User: Which surface does this nanobody cover on its target, a DED domain-containing protein from Bacilli?
Target sequence: MANLKRNMIELVTDVKEGELVTKKYLTPPFIPLTVVYTAIDLISEIEKENKASEKDLIDKLIDFVAKDLYKEQFSKDELINGLHAPDAIGVLQAQIMFIAQGQQSDETKKFLEKKN
Starting nanobody: QVQLVESGGGLVQAGDSLRVSCAGSGFTFEAVALGWFRQAPGKEREFVASINVLDKTKYADSVRGRFTISRDNAESMMYLQMNSLKPEDTAVYYCAALLMMFRLATRPERYDYWGQGTQVTVSS

Predicted starting complex, target first:
Amino acid sequence: MANLKRNMIELVTDVKEGELVTKKYLTPPFIPLTVVYTAIDLISEIEKENKASEKDLIDKLIDFVAKDLYKEQFSKDELINGLHAPDAIGVLQAQIMFIAQGQQSDETKKFLEKKN
Amino acid sequence: QVQLVESGGGLVQAGDSLRVSCAGSGFTFEAVALGWFRQAPGKEREFVASINVLDKTKYADSVRGRFTISRDNAESMMYLQMNSLKPEDTAVYYCAALLMMFRLATRPERYDYWGQGTQVTVSS
Repeated sequence: MANLKRNMIELVTDVKEGELVTKKYLTPPFIPLTVVYTAIDLISEIEKENKASEKDLIDKLIDFVAKDLYKEQFSKDELINGLHAPDAIGVLQAQIMFIAQGQQSDETKKFLEKKN
Repeated sequence: QVQLVESGGGLVQAGDSLRVSCAGSGFTFEAVALGWFRQAPGKEREFVASINVLDKTKYADSVRGRFTISRDNAESMMYLQMNSLKPEDTAVYYCAALLMMFRLATRPERYDYWGQGTQVTVSS
């Protein structure tokens, strides 16, 4: 059976003695097409929405990533509190790009150690 | 340091075409939504066109059919091809970038980074 594409997200769980404690999560080994439809619907909503605040749209990204993509391997609160704020929007949107277009994040590529 | 730099503005006659360009640097160009805005003297800045990371586009009604937004992620460039120009198109044209990469935002306050603008003047 061919290896299926997976993506990774790294969340900070603690700061001890000035160092980050993190945990790495992989997307499920099998992701059904229904998750892609959910991602497409979310992208379409974001494309069309002109009134929503940035917070409302970020909340929808968080819900999708924690619930639909990573299947509650971590809670929404753990996701919100585990992302370094300057990077958070980029990290969340990269997860949607993985589902919508099969694009693995740079962090995933490094974690999986590419071999030719 | 994020930079957006417009170029290609100038003086043209009504009916002419002109292409303005925006070069992006200091950020991951392919990971942002982009937009063009314009501001005529004595008027508020108005939306012209936007393009997201999936190449979906949105246009103001006043330019639909005449203007075309495009992006070249390999060169970190965005373009606005302006055809059938009218004196009413006279304005400073601004490029802008938005970190919410899927959004086709039309409001200037949604955009995170701005260029300094390029003047387009269309004479009768």

Advisor: It covers a mostly helical patch, where the target's hydrophobic I43, I46, L57, I96 and M97 lie alongside polar Q93, acidic E47 and E54, and a loop running from E49 to S53. The nanobody reaches it with CDR3 and part of CDR2. Numbering is sequential along each chain, with no antibody scheme applied. All structures and binding outcomes here are computed predictions, and none has been measured.

User: What happens with L104→K and T106→S in the nanobody's CDR3?

Advisor: The modelled interaction gets much weaker. L104 originally rests against the target's E47, and T106 grazes its N50. Lysine might seem a natural partner for glutamate, but the variant has no reliable placement, and neither edit can be blamed alone.

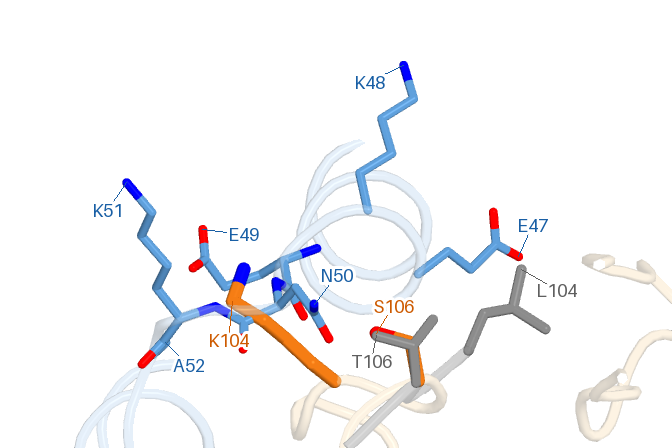
L104→K and T106→S, laid onto the earlier pose near target E47 and N50, with old side chains gray, new ones orange and target residues blue. Dashes in these pictures mark polar contacts in a single prediction; some don't hold up in repeat predictions, and the text doesn't count them.

User: And M100→N, also in CDR3?

Advisor: This greatly weakens the modelled interaction. Methionine lies against the target's L57, while the asparagine variant finds no dependable pose. A short, polar amide is probably a poor match for that greasy surface.

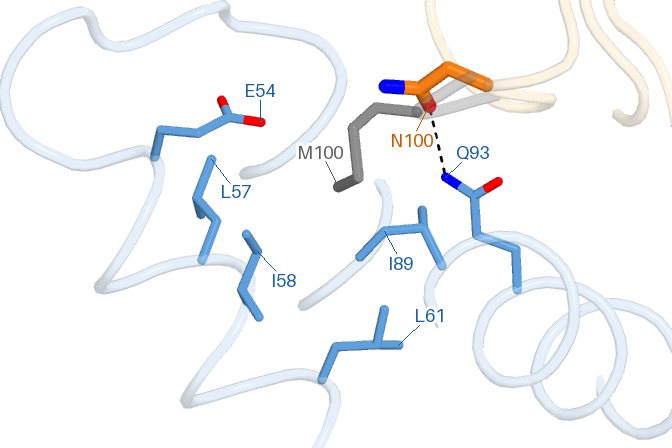
M100→N, with target L57, L61 and I89.

User: How about R103→Y with T106→H?

Advisor: The modelled interaction is weaker. Tyrosine keeps the contact with target L57 and adds I46, but gives up arginine's hydrogen bond to the backbone of target A52. H106 has no steady partner, and the binder's M100 loses L57. The added hydrophobic contact seems not to cover these losses.

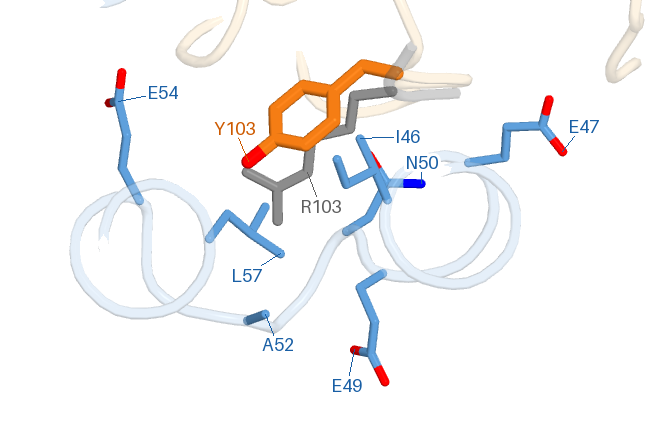
R103→Y, with target I46, A52 and L57.

User: What do L99→F and L104→P do?

Advisor: They leave the modelled interaction far weaker. L99's backbone hydrogen bond to target Q93 and L104's contact with target E47 give way to an uncertain pose. Proline could distort CDR3, though its effect cannot be separated from phenylalanine's.

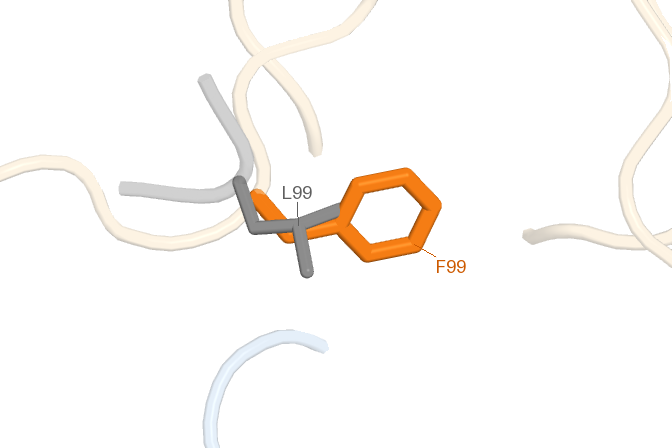
L99→F, with no target residue close enough to be drawn.

User: What about F102→W, in the middle of CDR3?

Advisor: The modelled interaction gets stronger, and this variant becomes the current lead. Like phenylalanine, tryptophan nestles against the target's I43, I46, Q93, I96 and M97, and its larger ring probably fills that site more completely. The gain comes despite losses in CDR2, where N52 drops its hydrogen bond to target E47 and L54 leaves target I43 and M97.

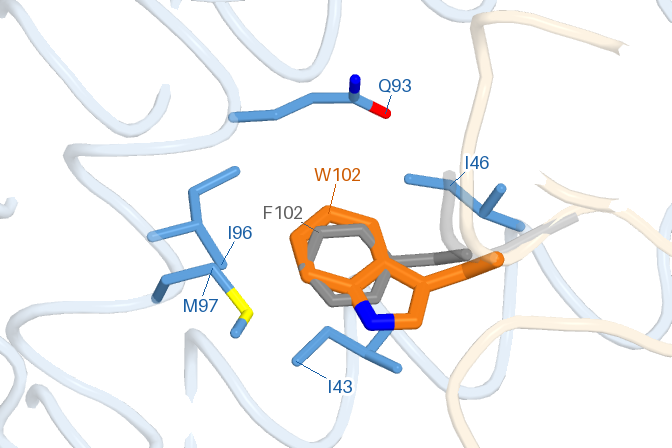
F102→W, with target I43, I46, Q93, I96 and M97.

User: And the neighboring edit M101→T?

Advisor: The modelled interaction weakens sharply. M101 lies along the target's Q93 and M97 and hydrogen-bonds to Q93 through its backbone. With threonine, no convincing pose emerges. A short, branched side chain may lack the reach or disturb the backbone.

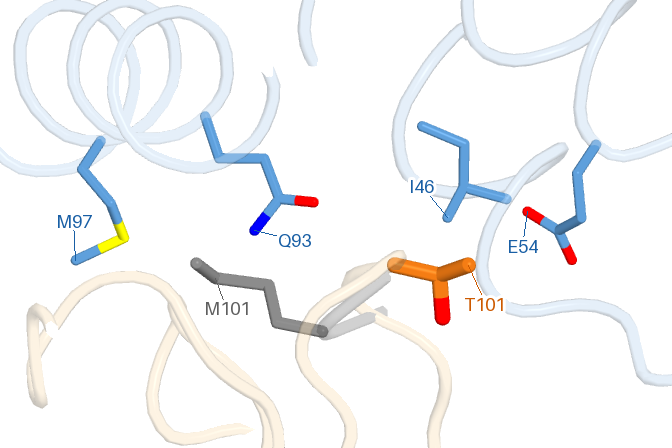
M101→T, with target Q93 and M97.

User: Does R110→K, later in CDR3, make a difference?

Advisor: The modelled interaction stays about the same, so the current lead keeps arginine. Its hydrogen bond to the backbone of target N50 is replaced by one from lysine to the backbone of A52. Either long, positive side chain appears able to serve this loop.

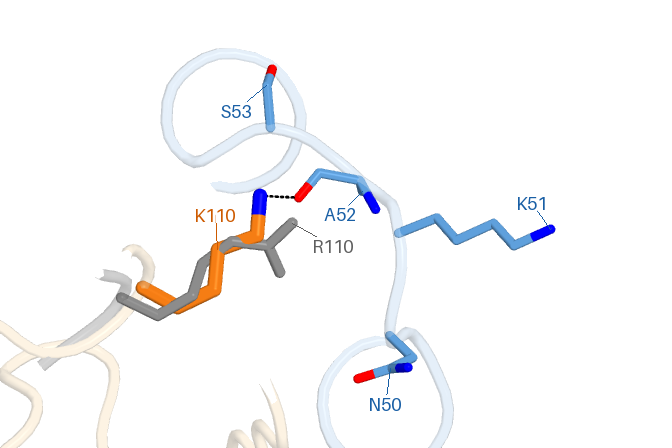
R110→K, with target N50, K51 and A52.

User: What if L104→V is paired with R110→Q?

Advisor: Again the modelled interaction is essentially unchanged, and neither edit is kept. Leucine only brushes target E47 and N50 in the current lead, and valine brushes E47. Glutamine gives up the hydrogen bond to target N50, and the binder's K56 loses its salt bridge to E47. Those bonds seem dispensable in this setting.

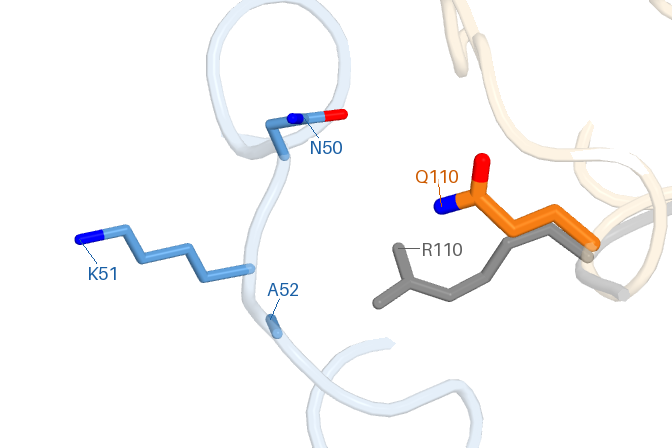
R110→Q, with target N50, K51 and A52.

User: And L99→F together with L104→I?

Advisor: A much weaker modelled interaction results. F99 retains the backbone bond to target Q93, and I104 skims target E47 and E49. However, the binder's R103 and T106 lose their hydrogen bonds to target A52 and N50, suggesting a shifted CDR3. Both variants with F99 fare poorly, but both also alter position 104.

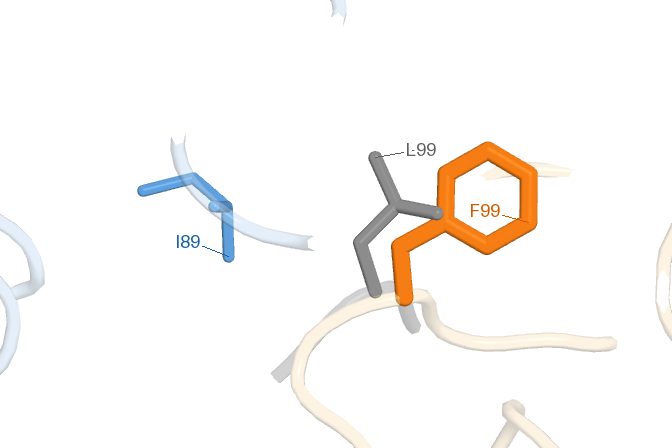
L99→F, with target I89.

User: What comes of K56→R in CDR2 with L98→D in CDR3?

Advisor: The modelled interaction strengthens, and the current lead takes both edits. R56 keeps lysine's salt bridge to target E47 and also lies against that residue, as its broad, flat tip allows. The binder's L104 regains close contact with E47 and R110 gains a salt bridge to target E54, while R103 loses its bond to target A52. Position 98 has no steady target contact before or after, but could act through loop shape, so the credit stays with the pair.

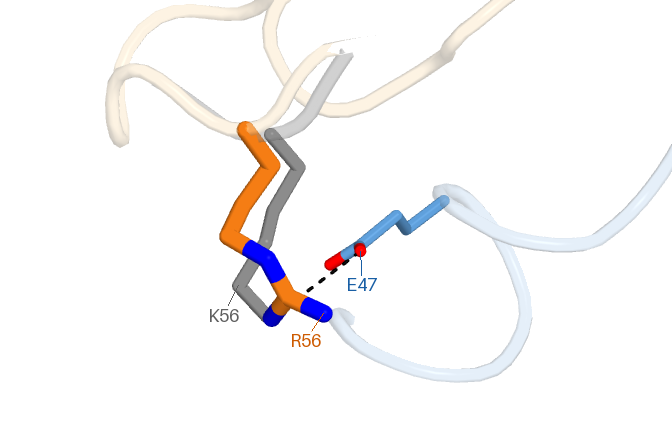
K56→R, with target E47.

User: How do L99→R and T106→R fare?

Advisor: They make the modelled interaction stronger, and both join the current lead. R99 preserves the backbone bond to target Q93 and adds contact with I89, plausibly through its long carbon chain. R106 trades threonine's hydrogen bond to target N50 for a glancing touch on E49. The binder's L104 also gains a backbone-to-backbone hydrogen bond with target E47. Extra positive charge may suit this acidic area, though neither edit is tested alone.

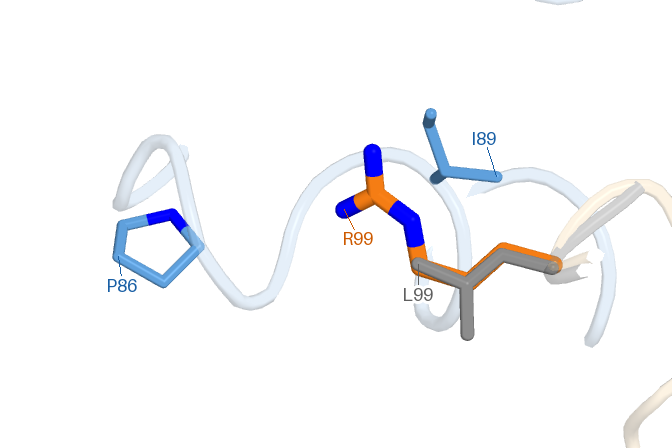
L99→R, with target P86 and I89.

User: What does W102→H do?

Advisor: The modelled interaction becomes far weaker. Histidine still meets target I43 and M97 but loses I46, Q93 and I96, and the binder's L104 no longer rests against target E47. The smaller, more polar ring probably leaves this hydrophobic site underfilled.

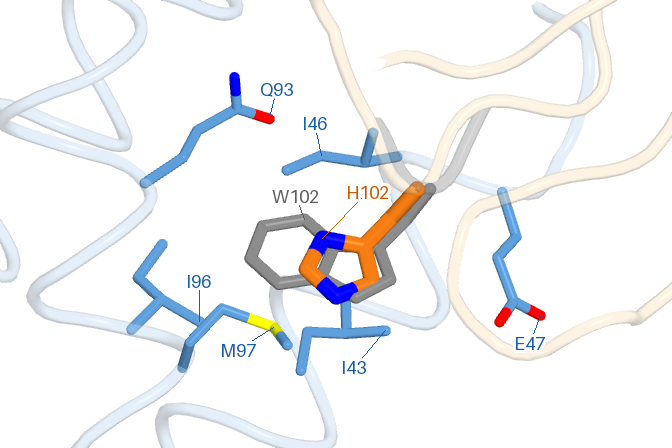
W102→H, with target I43, I46, Q93, I96 and M97.

User: And N52→D in CDR2 with M101→I?

Advisor: Together they weaken the modelled interaction greatly. N52 only grazes target E47, while M101 engages target Q93 and M97, and the variant cannot be placed reliably. Aspartate could repel E47, and isoleucine branches near the backbone as threonine does, so either might contribute.

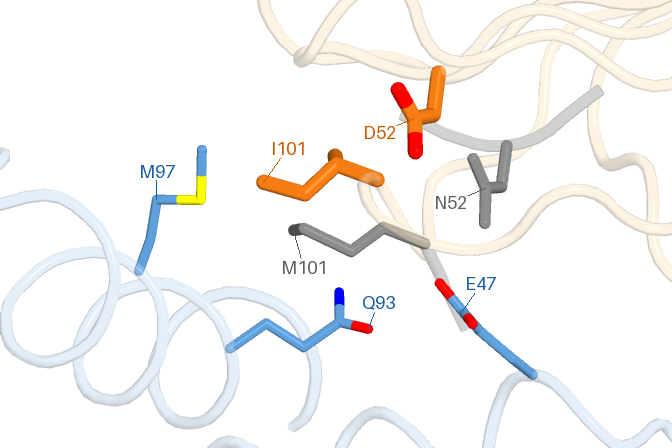
N52→D and M101→I, with target E47, Q93 and M97.

User: What about R56→N with W102→M?

Advisor: Here the modelled interaction is much weaker. N56 offers target E47 a hydrogen bond in place of arginine's salt bridge and close packing. M102 touches the same residues as tryptophan, while the binder's N52 gains a bond to E47 and its V53 and L54 reach target M97. These additions evidently fail to make up for the lost charge, the lost ring, or both.

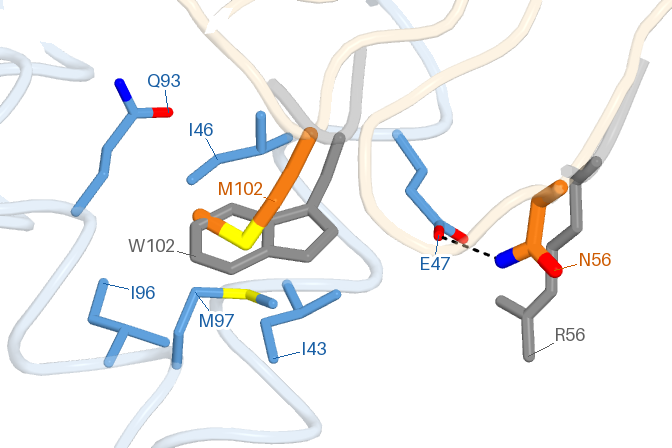
R56→N and W102→M, with target E47, I43, I46, I96 and M97.

User: And M101→Y with R103→H?

Advisor: The modelled interaction weakens by a wide margin. In the current lead, M101 sits on target Q93 and M97, and R103 forms a salt bridge with target E54. The variant has no trustworthy pose. Tyrosine may be too bulky, and mostly neutral histidine is an unlikely substitute in a salt bridge.

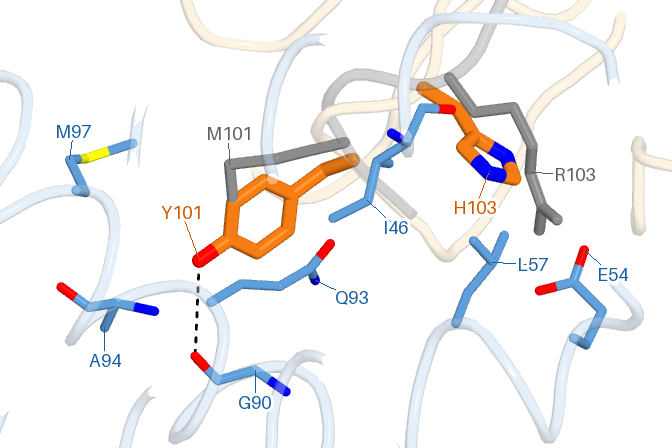
M101→Y and R103→H, with target E54, Q93 and M97.

User: How does R103→I with L104→K turn out?

Advisor: It gives a far weaker modelled interaction, with the binder's position left uncertain. Isoleucine cannot make R103's salt bridge to target E54, and lysine replaces a leucine that meets target E47 through both packing and a backbone bond. Moving the positive charge along the loop apparently does not preserve the fit.

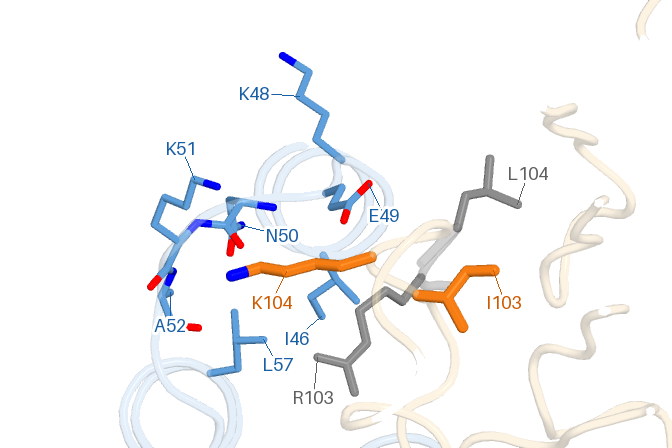
R103→I and L104→K, laid onto the earlier pose near target I46, N50, A52 and L57.

User: What follows from M100→V and R106→N?

Advisor: The modelled interaction gets weaker. Methionine spans target I46, L57 and L61 in the current lead, whereas valine reaches only L57, suggesting that length matters as well as hydrophobicity. Position 106 swaps a faint touch on target E49 for one on N50, and the binder's L104 loses its backbone bond to target E47.

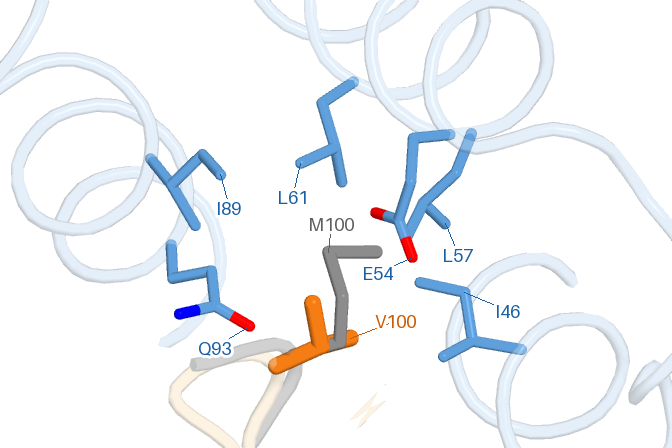
M100→V, with target I46, L57 and L61.

User: And N52→L with R107→Y?

Advisor: That pair makes the modelled interaction much weaker. N52 has only a marginal contact with target E47, but R107 in CDR3 hydrogen-bonds to the backbone of target N50. Tyrosine may not reproduce that bond, though without a dependable pose the cause stays open.

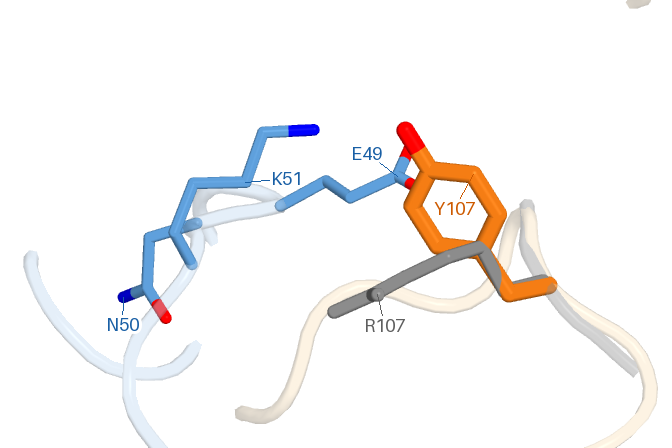
R107→Y, laid onto the earlier pose near target E49, N50 and K51.

User: What about R56→I with R106→E?

Advisor: The result is a weaker modelled interaction. Isoleucine loses the salt bridge and only skims target E47. E106 gives up arginine's light touch on target E49, perhaps through repulsion, and the binder's L104 loses both its packing and its backbone bond with E47. This fits a preference for positive charge here, without isolating either edit.

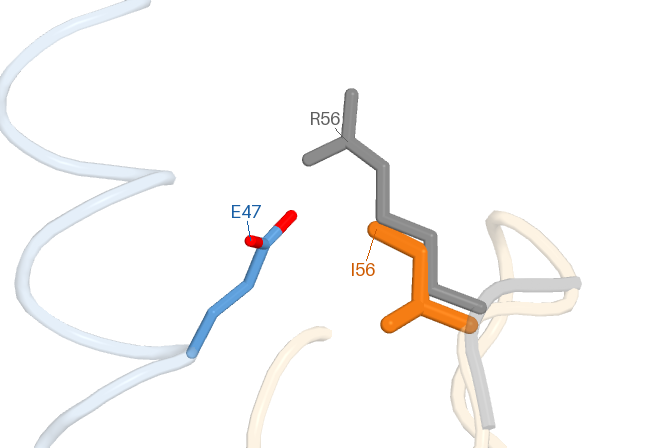
R56→I, with target E47.

User: Which design comes out best overall?

Advisor: The one carrying K56→R, L98→D, L99→R, F102→W and T106→R. Its modelled interaction is far stronger than the starting nanobody's, and its interface is predicted with confidence.
Final sequence: QVQLVESGGGLVQAGDSLRVSCAGSGFTFEAVALGWFRQAPGKEREFVASINVLDRTKYADSVRGRFTISRDNAESMMYLQMNSLKPEDTAVYYCAADRMMWRLARRPERYDYWGQGTQVTVSS

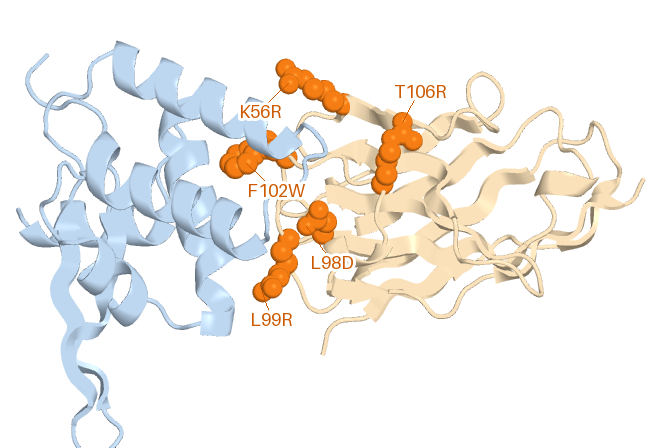
The whole final complex, with the target pale blue, the binder pale orange and side chains that differ from the start as orange spheres.

User: So what does this target want from a binder?

Advisor: The predictions favor a hydrophobic CDR3 core with positive residues around it. Binder position 102 does best with a large aromatic, tryptophan, against target I43, I46, Q93, I96 and M97. Long, flexible methionines suit position 100, on target I46, L57 and L61, and position 101, on target Q93 and M97. The backbones of binder residues 99 and 101 hydrogen-bond to Q93, and that of L104 to target E47.

Around this core, the favored design sets R56 against target E47, R99 against I89, R103 and R110 against E54, and R107 and R110 along the loop backbone at N50 and A52. Much of that support comes from paired edits, and position 110 tolerates alternatives in an earlier lead.

The predictions argue most directly against short, polar residues at 100 and 101 and histidine at 102. With less certainty, they discourage phenylalanine at 99, lysine or proline at 104, and removing the positive charge from 56, 103 or 107.